# Pairing two helices with the strands of a HutD family protein

A surface that mixes hydrocarbon with charge makes two demands on a binder: to cover the nonpolar groups, and to leave the charged ones with either water or a partner. The site considered here, on a HutD family protein from Oscillospiraceae, poses this problem with valine and leucine side chains set among glutamates and arginines, on β-strands and adjoining loops. The binder is an 84-residue miniprotein with two helices.

Target sequence: MIQLYRKEHFTAARWAGGTTTQLLILPPDGSYAERTFWVRLSTATVEQARSTFTPLPGIQRELMVLAGSVVLEHRGHHTAALRPYQSDRFDGGWETVSEGVATDLNLMCQNGATGSLTHLPLTAGSETELGAGEQLALYCAAGSCTAVCRGELVELRPGDLLYTDEACLLRAAADADLVAARFALPADAGQKRVHRGGDAHV

Starting binder sequence: NLKEKMEQIIFYLKALVRLFKFLIEEIKELIEVIKEYEEEKNSKKPDEEEIKELEEEIEELKKEIKSVINQINLVIELIIEELQ

The predicted pose of the binder on its target:
Amino acid sequence: MIQLYRKEHFTAARWAGGTTTQLLILPPDGSYAERTFWVRLSTATVEQARSTFTPLPGIQRELMVLAGSVVLEHRGHHTAALRPYQSDRFDGGWETVSEGVATDLNLMCQNGATGSLTHLPLTAGSETELGAGEQLALYCAAGSCTAVCRGELVELRPGDLLYTDEACLLRAAADADLVAARFALPADAGQKRVHRGGDAHV
Amino acid sequence: NLKEKMEQIIFYLKALVRLFKFLIEEIKELIEVIKEYEEEKNSKKPDEEEIKELEEEIEELKKEIKSVINQINLVIELIIEELQ
């Protein structure tokens, strides 16, 4: 499976301290507001110097700065100072305050899903192979690259998301910054159909 | 520069290798589904719902195969463009 989402596909929503943009939610009919998801990936702008996070009990989070900087204070737990492409993992149910103005990427996992964010810096002229395995959402934060995955050759531009479980070969003509969100879904999450099953009707 | 263009062509050639390997996999899948379709259609008690599902799967695989062939053609055009 391979799905390419262009930047213009996404819709930003405003909140008191900035914006948030949902990039991916699984299952696709899941809802952030109702907490009916395994995985949610989003970007956000934090336009206020100090922001209090909404507690999200039962949700594991990773926040990576893309531009600017923040300090996350998790009351009774830890403090993390983040520059671009640094991340912090925390429990969504913690009391969290951010200080600083930034753009960031957020991965939320619950209900048996797990995941992580990794910065993938691409140098000009480089080729990078990403293996098959866990599900991958590849976000282009800066620059561009060409990807060949499964039966397609595509160009990733800033703000685009490539969602796949297939191996990819990437090439960057100029410096680029990607972020790989890798995650594992619960065992009964969707299956790729290659031929008819024996008896199950879903 | 010319060196960078030649490196880009090498990447496109690597992409073609991957696309042809995938095309072969898709054609093998289509052959398997056609075999399943023929077996069901020639059985003593053919399941009409299963036959219809297999016919739909065959048409979907044909569309995917055509799409991969179109991608191969696009990559070939990109290589030619780099040589201009």
């Amino acid at each position: 499976m391979i799905q390419l989402y262009r930047k213009e596909h996404f819709t930003a929503a405003r909140w008191a301290g900035g914006t948030t943009t949902q990039l991916l939610i699984l299952p696709p009919d899941g809802s952030y507001a109702e907490r009916t998801f395994w995985v949610r990936l989003s970007t956000a702008t934090v336009e206020q110097a100090r922001s209090t996070f909404t507690p999200l009990p039962g949700i594991q989070r990773e926040l990576m700065v893309l531009a600017g900087s923040v300090v996350l204070e998790h009351r009774g737990h830890h403090t993390a100072a983040l520059r671009p492409y640094q991340s912090d993992r925390f429990d969504g149910g913690w009391e969290t305050v951010s200080e600083g103005v930034a753009t960031d990427l957020n991965l939320m996992c619950q209900n048996g899903a797990t995941g992580s964010l990794t910065h993938l810096p691409l140098t000009a002229g480089s080729e990078t192979e990403l293996g098959a395995g866990e599900q991958l959402a590849l976000y282009c934060a800066a620059g561009s690259c060409t990807a060949v995955c499964r039966g397609e050759l595509v160009e990733l531009r800033p703000g685009d998301l490539l969602y796949t479980d297939e191996a990819c070969l990437l090439r960057a003509a100029a410096d680029a910054d990607l972020v790989a969100a890798r995650f594992a879904l619960p065992a009964d999450a969707g299956q790729k159909r290659v031929h008819r099953g024996g008896d199950a009707h879903v | 520069n010319l060196k960078e263009k030649m490196e880009q062509i090498i990447f496109y050639l690597k992409a073609l290798v991957r696309l042809f390997k995938f095309l072969i996999e898709e054609i093998k899948e289509l052959i398997e589904v056609i075999k399943e379709y023929e077996e069901e259609k020639n059985s003593k008690k053919p399941d009409e719902e299963e036959i219809k599902e297999l016919e739909e799967e065959i048409e979907e695989l044909k569309k995917e195969i055509k799409s991969v062939i179109n991608q191969i053609n696009l990559v070939i055009e990109l290589i030619i463009e780099e040589l201009q």

All structures and outcomes described here are computed predictions, untested by experiment. Each variant is made from the best design so far, called the current lead, and compared with it.

## Along the helices and across the strands

With histidine in place of the binder's Phe11, the interface is predicted to bind far worse. In the starting design, this phenyl ring projects from the first helix against target Glu127, Thr146, Leu169, Leu170 and Arg171, whereas the variant cannot be placed reliably on the target. Histidine is also aromatic, but its smaller, more polar ring is probably a poor match for the leucines.

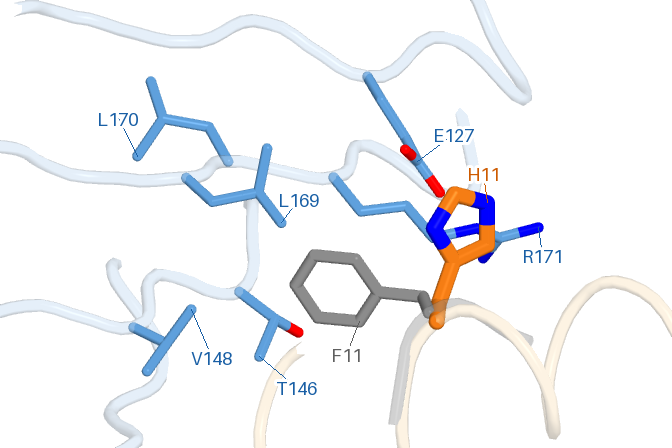
Histidine (orange) in place of Phe11 (gray), overlaid on the earlier pose, with target residues including Glu127, Leu169 and Arg171 in blue. Only one of the repeated predictions is pictured each time, with dashes for its possible hydrogen bonds; the text counts only contacts that most of the models share.

When methionine stands in place of binder Glu4, predicted binding stays about level. Near the start of the first helix, the glutamate only grazes target Arg171, and methionine grazes both Arg171 and Ala173. Binder Lys14 loses its contact with target Leu169, at no evident net cost. The mutation is not kept.

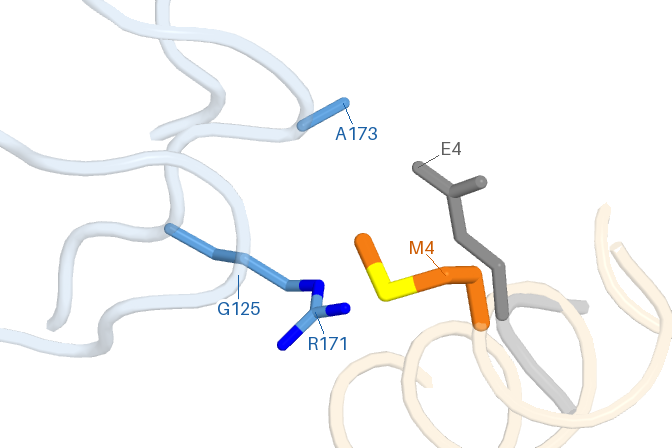
Methionine in place of Glu4, with target Gly125, Arg171 and Ala173.

Against the current lead, a variant with aspartate in place of binder Glu57 is expected to bind about equally well. Neither acid makes a persistent target contact from this position on the second helix, so shortening it appears to matter little, and Glu57 stays.

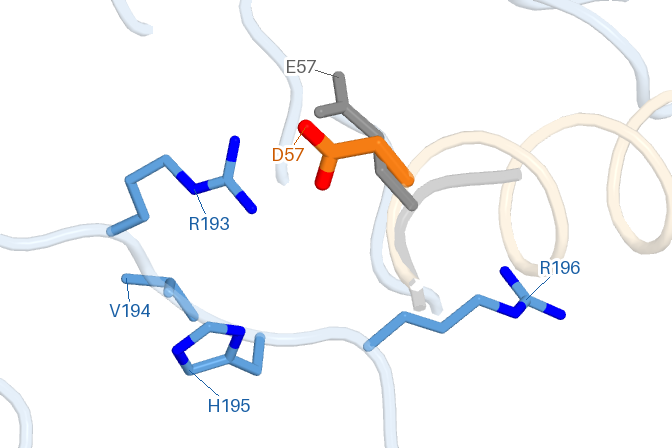
Aspartate in place of Glu57, with target Arg193, Val194, His195 and Arg196.

For the variant with lysine in place of binder Phe11 and glutamine in place of Arg18, the modelled interface is far weaker. Arg18, two turns along from Phe11, ordinarily forms a salt bridge with target Glu129 and lies against Val148 and Leu169. With both side chains replaced, no dependable bound arrangement emerges. A charge on the ring's largely nonpolar seat is a plausible cause, but the two mutations cannot be separated here.

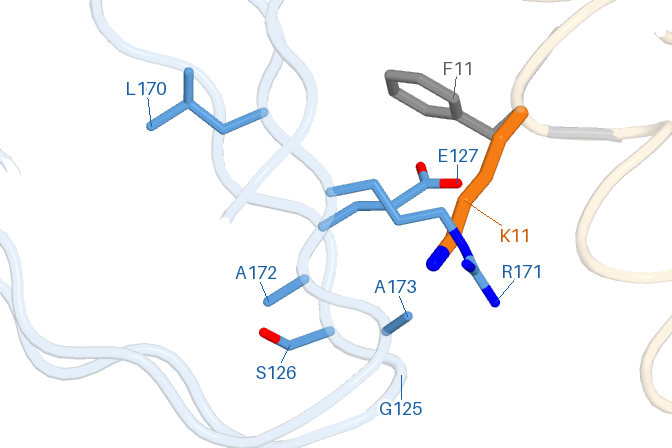
Lysine in place of Phe11, overlaid on the earlier pose, with target residues including Glu127, Leu170 and Arg171.

With asparagine in place of binder Gln8 and arginine in place of Glu36, computed binding hardly moves. On the first helix, the shorter amide keeps the hydrogen bond that Gln8 makes to target Arg171 but gives up the accompanying packing. Position 36 has no lasting contact with either charge. Neither mutation is carried forward.

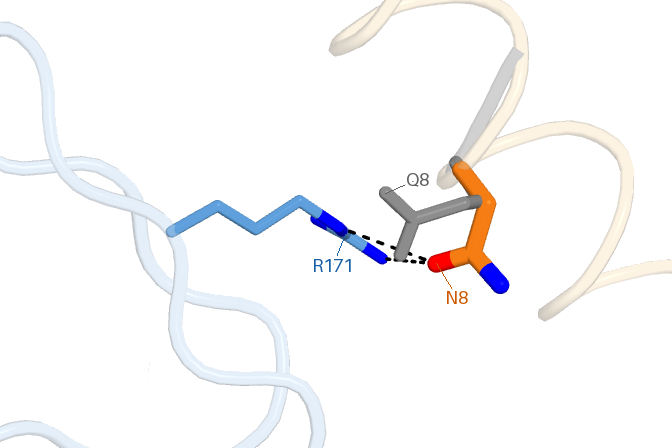
Asparagine in place of Gln8, beside target Arg171.

Compared with the current lead, lysine in place of binder Glu50 gives much the same predicted affinity. Neither side chain engages the target steadily from the second helix in this comparison, which may explain why reversing the charge is tolerated. Glu50 is retained.

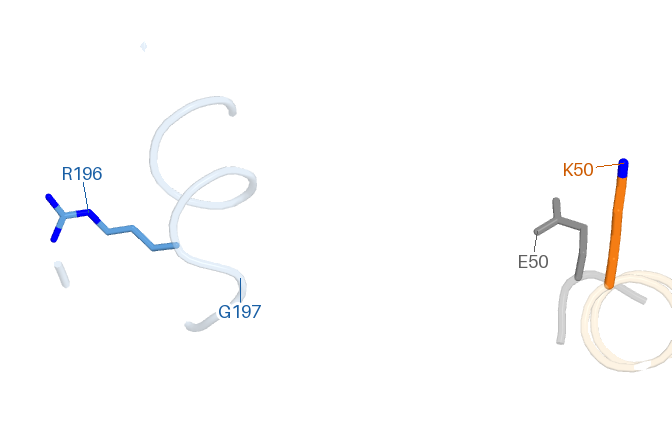
Lysine in place of Glu50, with target Arg196 and Gly197.

## The face opposite target Val148 and Leu169

With lysine in place of binder Arg18, the interface is predicted to bind worse. The positive charge survives, yet the pose becomes too uncertain to say what happens to the contacts with target Glu129, Val148 and Leu169. Charge alone therefore seems insufficient, and arginine's flat guanidinium group may cover this surface better than lysine's narrow chain.

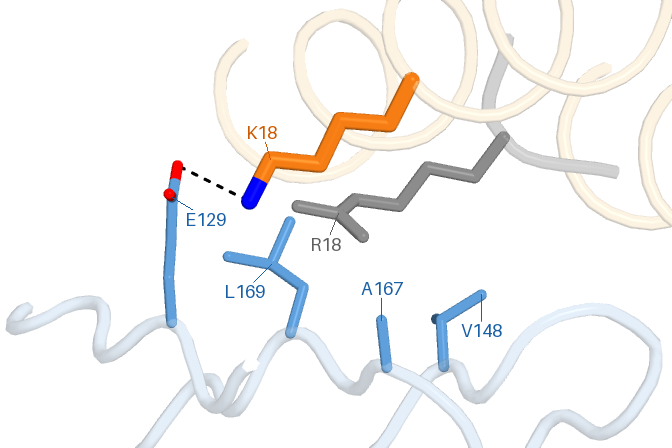
Lysine in place of Arg18, with target Glu129, Val148, Ala167 and Leu169.

When methionine is put in place of binder Phe11, predicted binding falls steeply. The ring's seat against target Thr146, Leu169 and their neighbours gives way to an unresolved pose. Since methionine is nonpolar too, the position probably rewards the shape and rigidity of a phenyl ring as well as its hydrophobicity. The starting design is still the current lead.

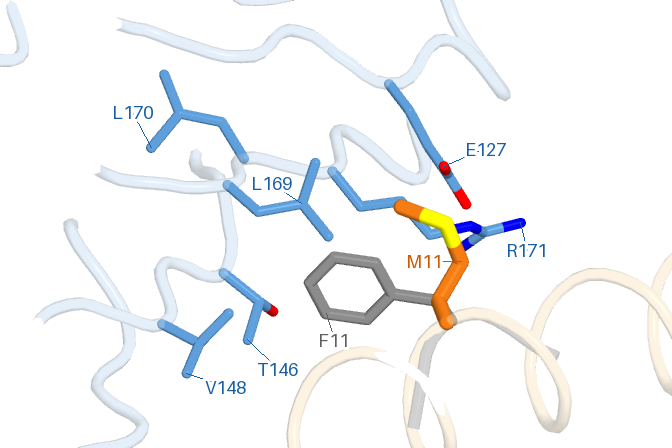
Methionine in place of Phe11, overlaid on the earlier pose, with target residues including Thr146, Leu169 and Leu170.

Relative to the current lead, the variant with tryptophan in place of binder Arg18 and histidine in place of Gln71 is predicted to bind better. The indole trades the salt bridge to target Glu129 for packing against it, keeps Val148 and Leu169, and reaches Ala167 and Cys168. On the second helix, His71 does what glutamine did, resting on target Glu152 and hydrogen-bonding to the backbone of Leu153.

Elsewhere, binder Lys14 shifts its packing from target Leu169 to Glu127, and binder Val68 meets target Gly151. Broader coverage by a flat side chain would explain the gain and fit the lysine result, although neither mutation is tested alone. Both pass into the new current lead.

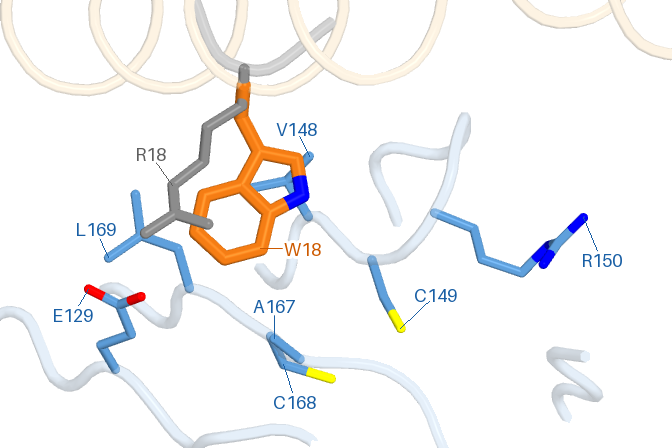
Tryptophan in place of Arg18, with target residues including Glu129, Val148, Ala167, Cys168 and Leu169.

For the variant with leucine in place of binder Phe11 and glutamine in place of Phe22, the computed interface is far weaker. The first helix loses two rings, one from the patch around target Leu169 and the other from the loop residues Arg150 and Gly151, and no trustworthy pose remains. The other results at position 11 suggest that leucine contributes to the loss, but the share due to each mutation is unknown. Both phenylalanines stay.

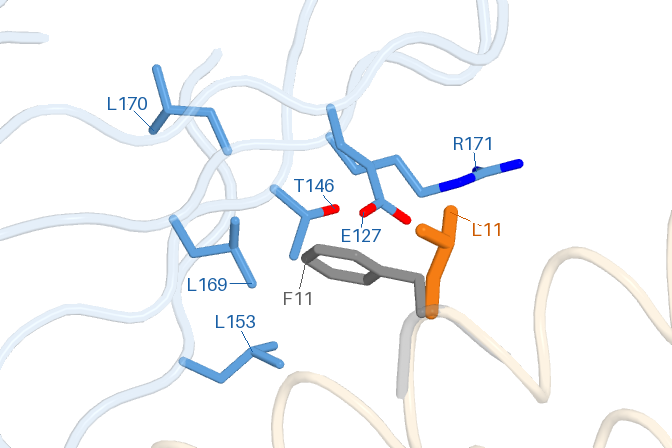
Leucine in place of Phe11, overlaid on the earlier pose, with target residues including Thr146, Leu169 and Arg171.

## The second helix and the target's loops

With alanine in place of binder Glu53, predicted binding is essentially unchanged. Neither residue holds a steady contact with the target, so the carboxylate appears dispensable to the interface. The current lead stands.

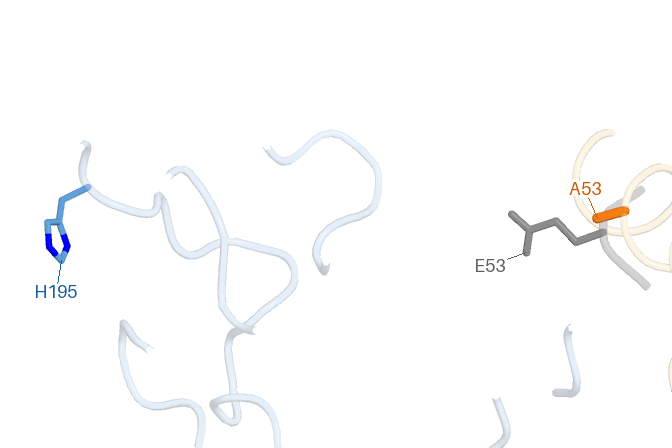
Alanine in place of Glu53, with target His195.

Set against the current lead, alanine in place of binder Val68 improves predicted binding. Valine presses on target Gly151, whereas alanine only brushes it. Glycine has no side chain, so the helix here faces the loop's backbone, and a lone methyl group may let the two fit together more easily. This variant becomes the current lead.

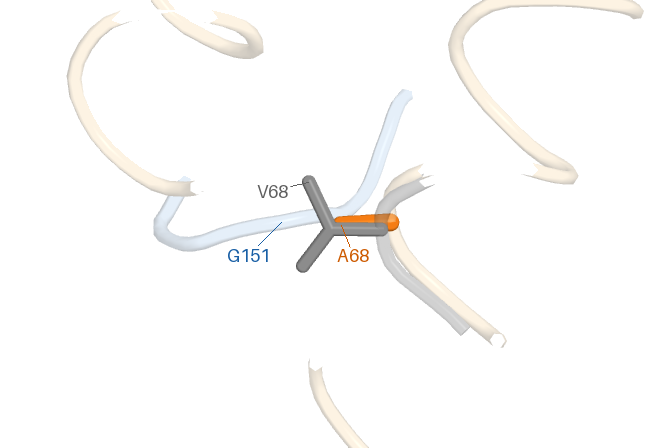
Alanine in place of Val68, opposite target Gly151.

With glutamine in place of binder Ala68, the interface is expected to bind worse. Glutamine restores packing on target Gly151 and adds a hydrogen bond to its backbone. However, binder Leu19 loses contact with target Val148, and binder Glu64 loses a salt bridge to target Arg150. As with valine, extra bulk here may hinder the wider fit, so Ala68 is kept.

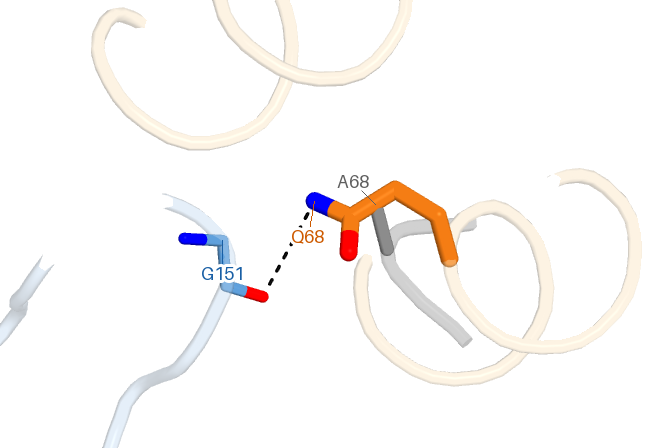
Glutamine in place of Ala68, opposite target Gly151.

## Polar side chains of the first helix

When asparagine stands in place of binder Glu25, modelled binding holds about steady. Neither side chain has a consistent partner on the target, which fits the indifference to losing this charge. The mutation is left behind.

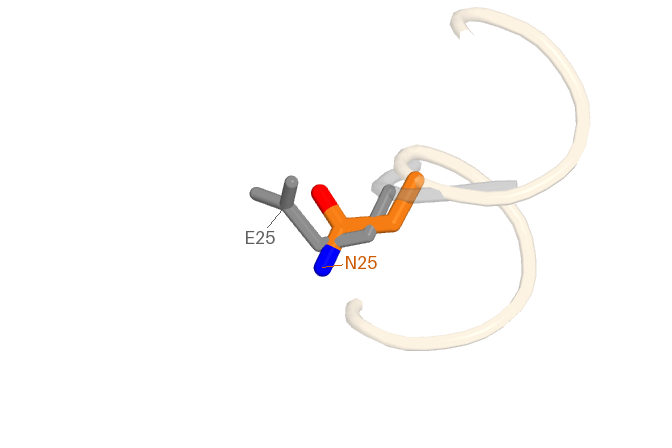
Asparagine in place of Glu25, with no target residue near enough to be drawn.

Beside the current lead, a variant with aspartate in place of binder Glu4 is predicted to bind about as well. Both acids make only glancing contact with target Arg171. As with methionine earlier, there seems to be little to gain or lose, and Glu4 remains.

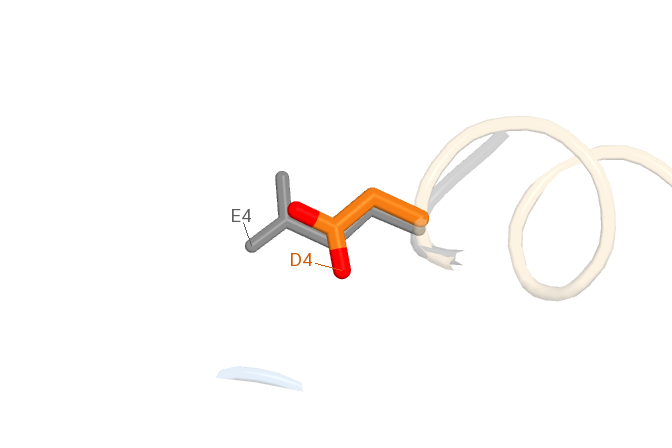
Aspartate in place of Glu4, with the earlier binder overlaid on the new pose and no target residue close enough to show.

## The patch around target Leu153

For the variant with glycine in place of binder Val75, the predicted interface is stronger. Valine on the second helix rests against target Leu153, which glycine scarcely reaches. Binder Tyr12 also leaves Leu153, and binder Trp18 leaves target Glu129, while binder Glu7 gains a salt bridge to target Arg171.

Removing the side chain may let the helices settle differently, but glycine usually destabilizes a helix, and the contacts do not fully explain the gain. The mutation is kept.

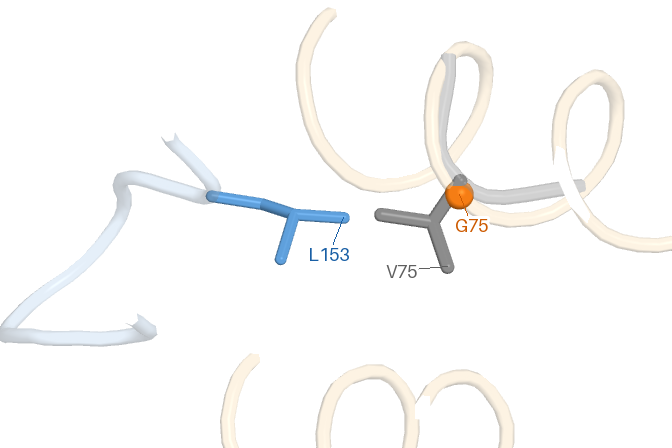
Glycine in place of Val75 beside target Leu153, with the earlier binder overlaid on the new pose.

## The interface as a whole

The best design overall carries Trp18, Ala68, His71 and Gly75. It is predicted to bind far better than the starting design, and its interface is modelled with confidence.

Final binder sequence: NLKEKMEQIIFYLKALVWLFKFLIEEIKELIEVIKEYEEEKNSKKPDEEEIKELEEEIEELKKEIKSAINHINLGIELIIEELQ

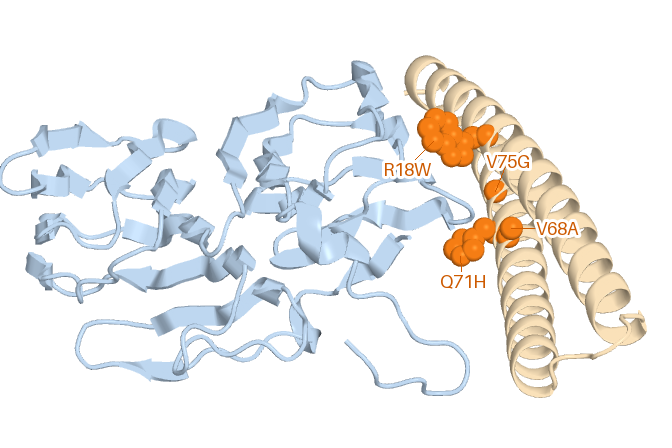
The final complex, with the target in pale blue, the binder in pale orange and side chains that differ from the start as orange spheres.

The predictions favor a nonpolar stripe along the binder's first helix. Phe11 lies against target Thr146, Leu169 and Leu170, Ala15 and Leu19 cover target Val148, and Phe22 meets target Arg150 and Gly151. Binder position 18 appears to suit a broad, flat side chain, with tryptophan favored in combination with His71, which preserves a hydrogen bond to the target's backbone.

Around this stripe, the modelled charges are complementary. Binder Lys14 pairs with target Glu127, binder Glu26 and Glu64 with target Arg150, and binder Glu4 and Glu7 with target Arg171, which also hydrogen-bonds to binder Gln8. Binder Glu50 and Glu57 reach target Arg196 in the final model, but the earlier neutral mutations at positions 4, 50 and 57 argue against relying on their salt bridges.

On the second helix, the predictions favor small residues at positions 68 and 75, facing target Gly151 and Leu153. They disfavor replacing the binder's phenyl ring at position 11, counting on positive charge alone at 18, and adding bulk at 68, even when that bulk brings a hydrogen bond.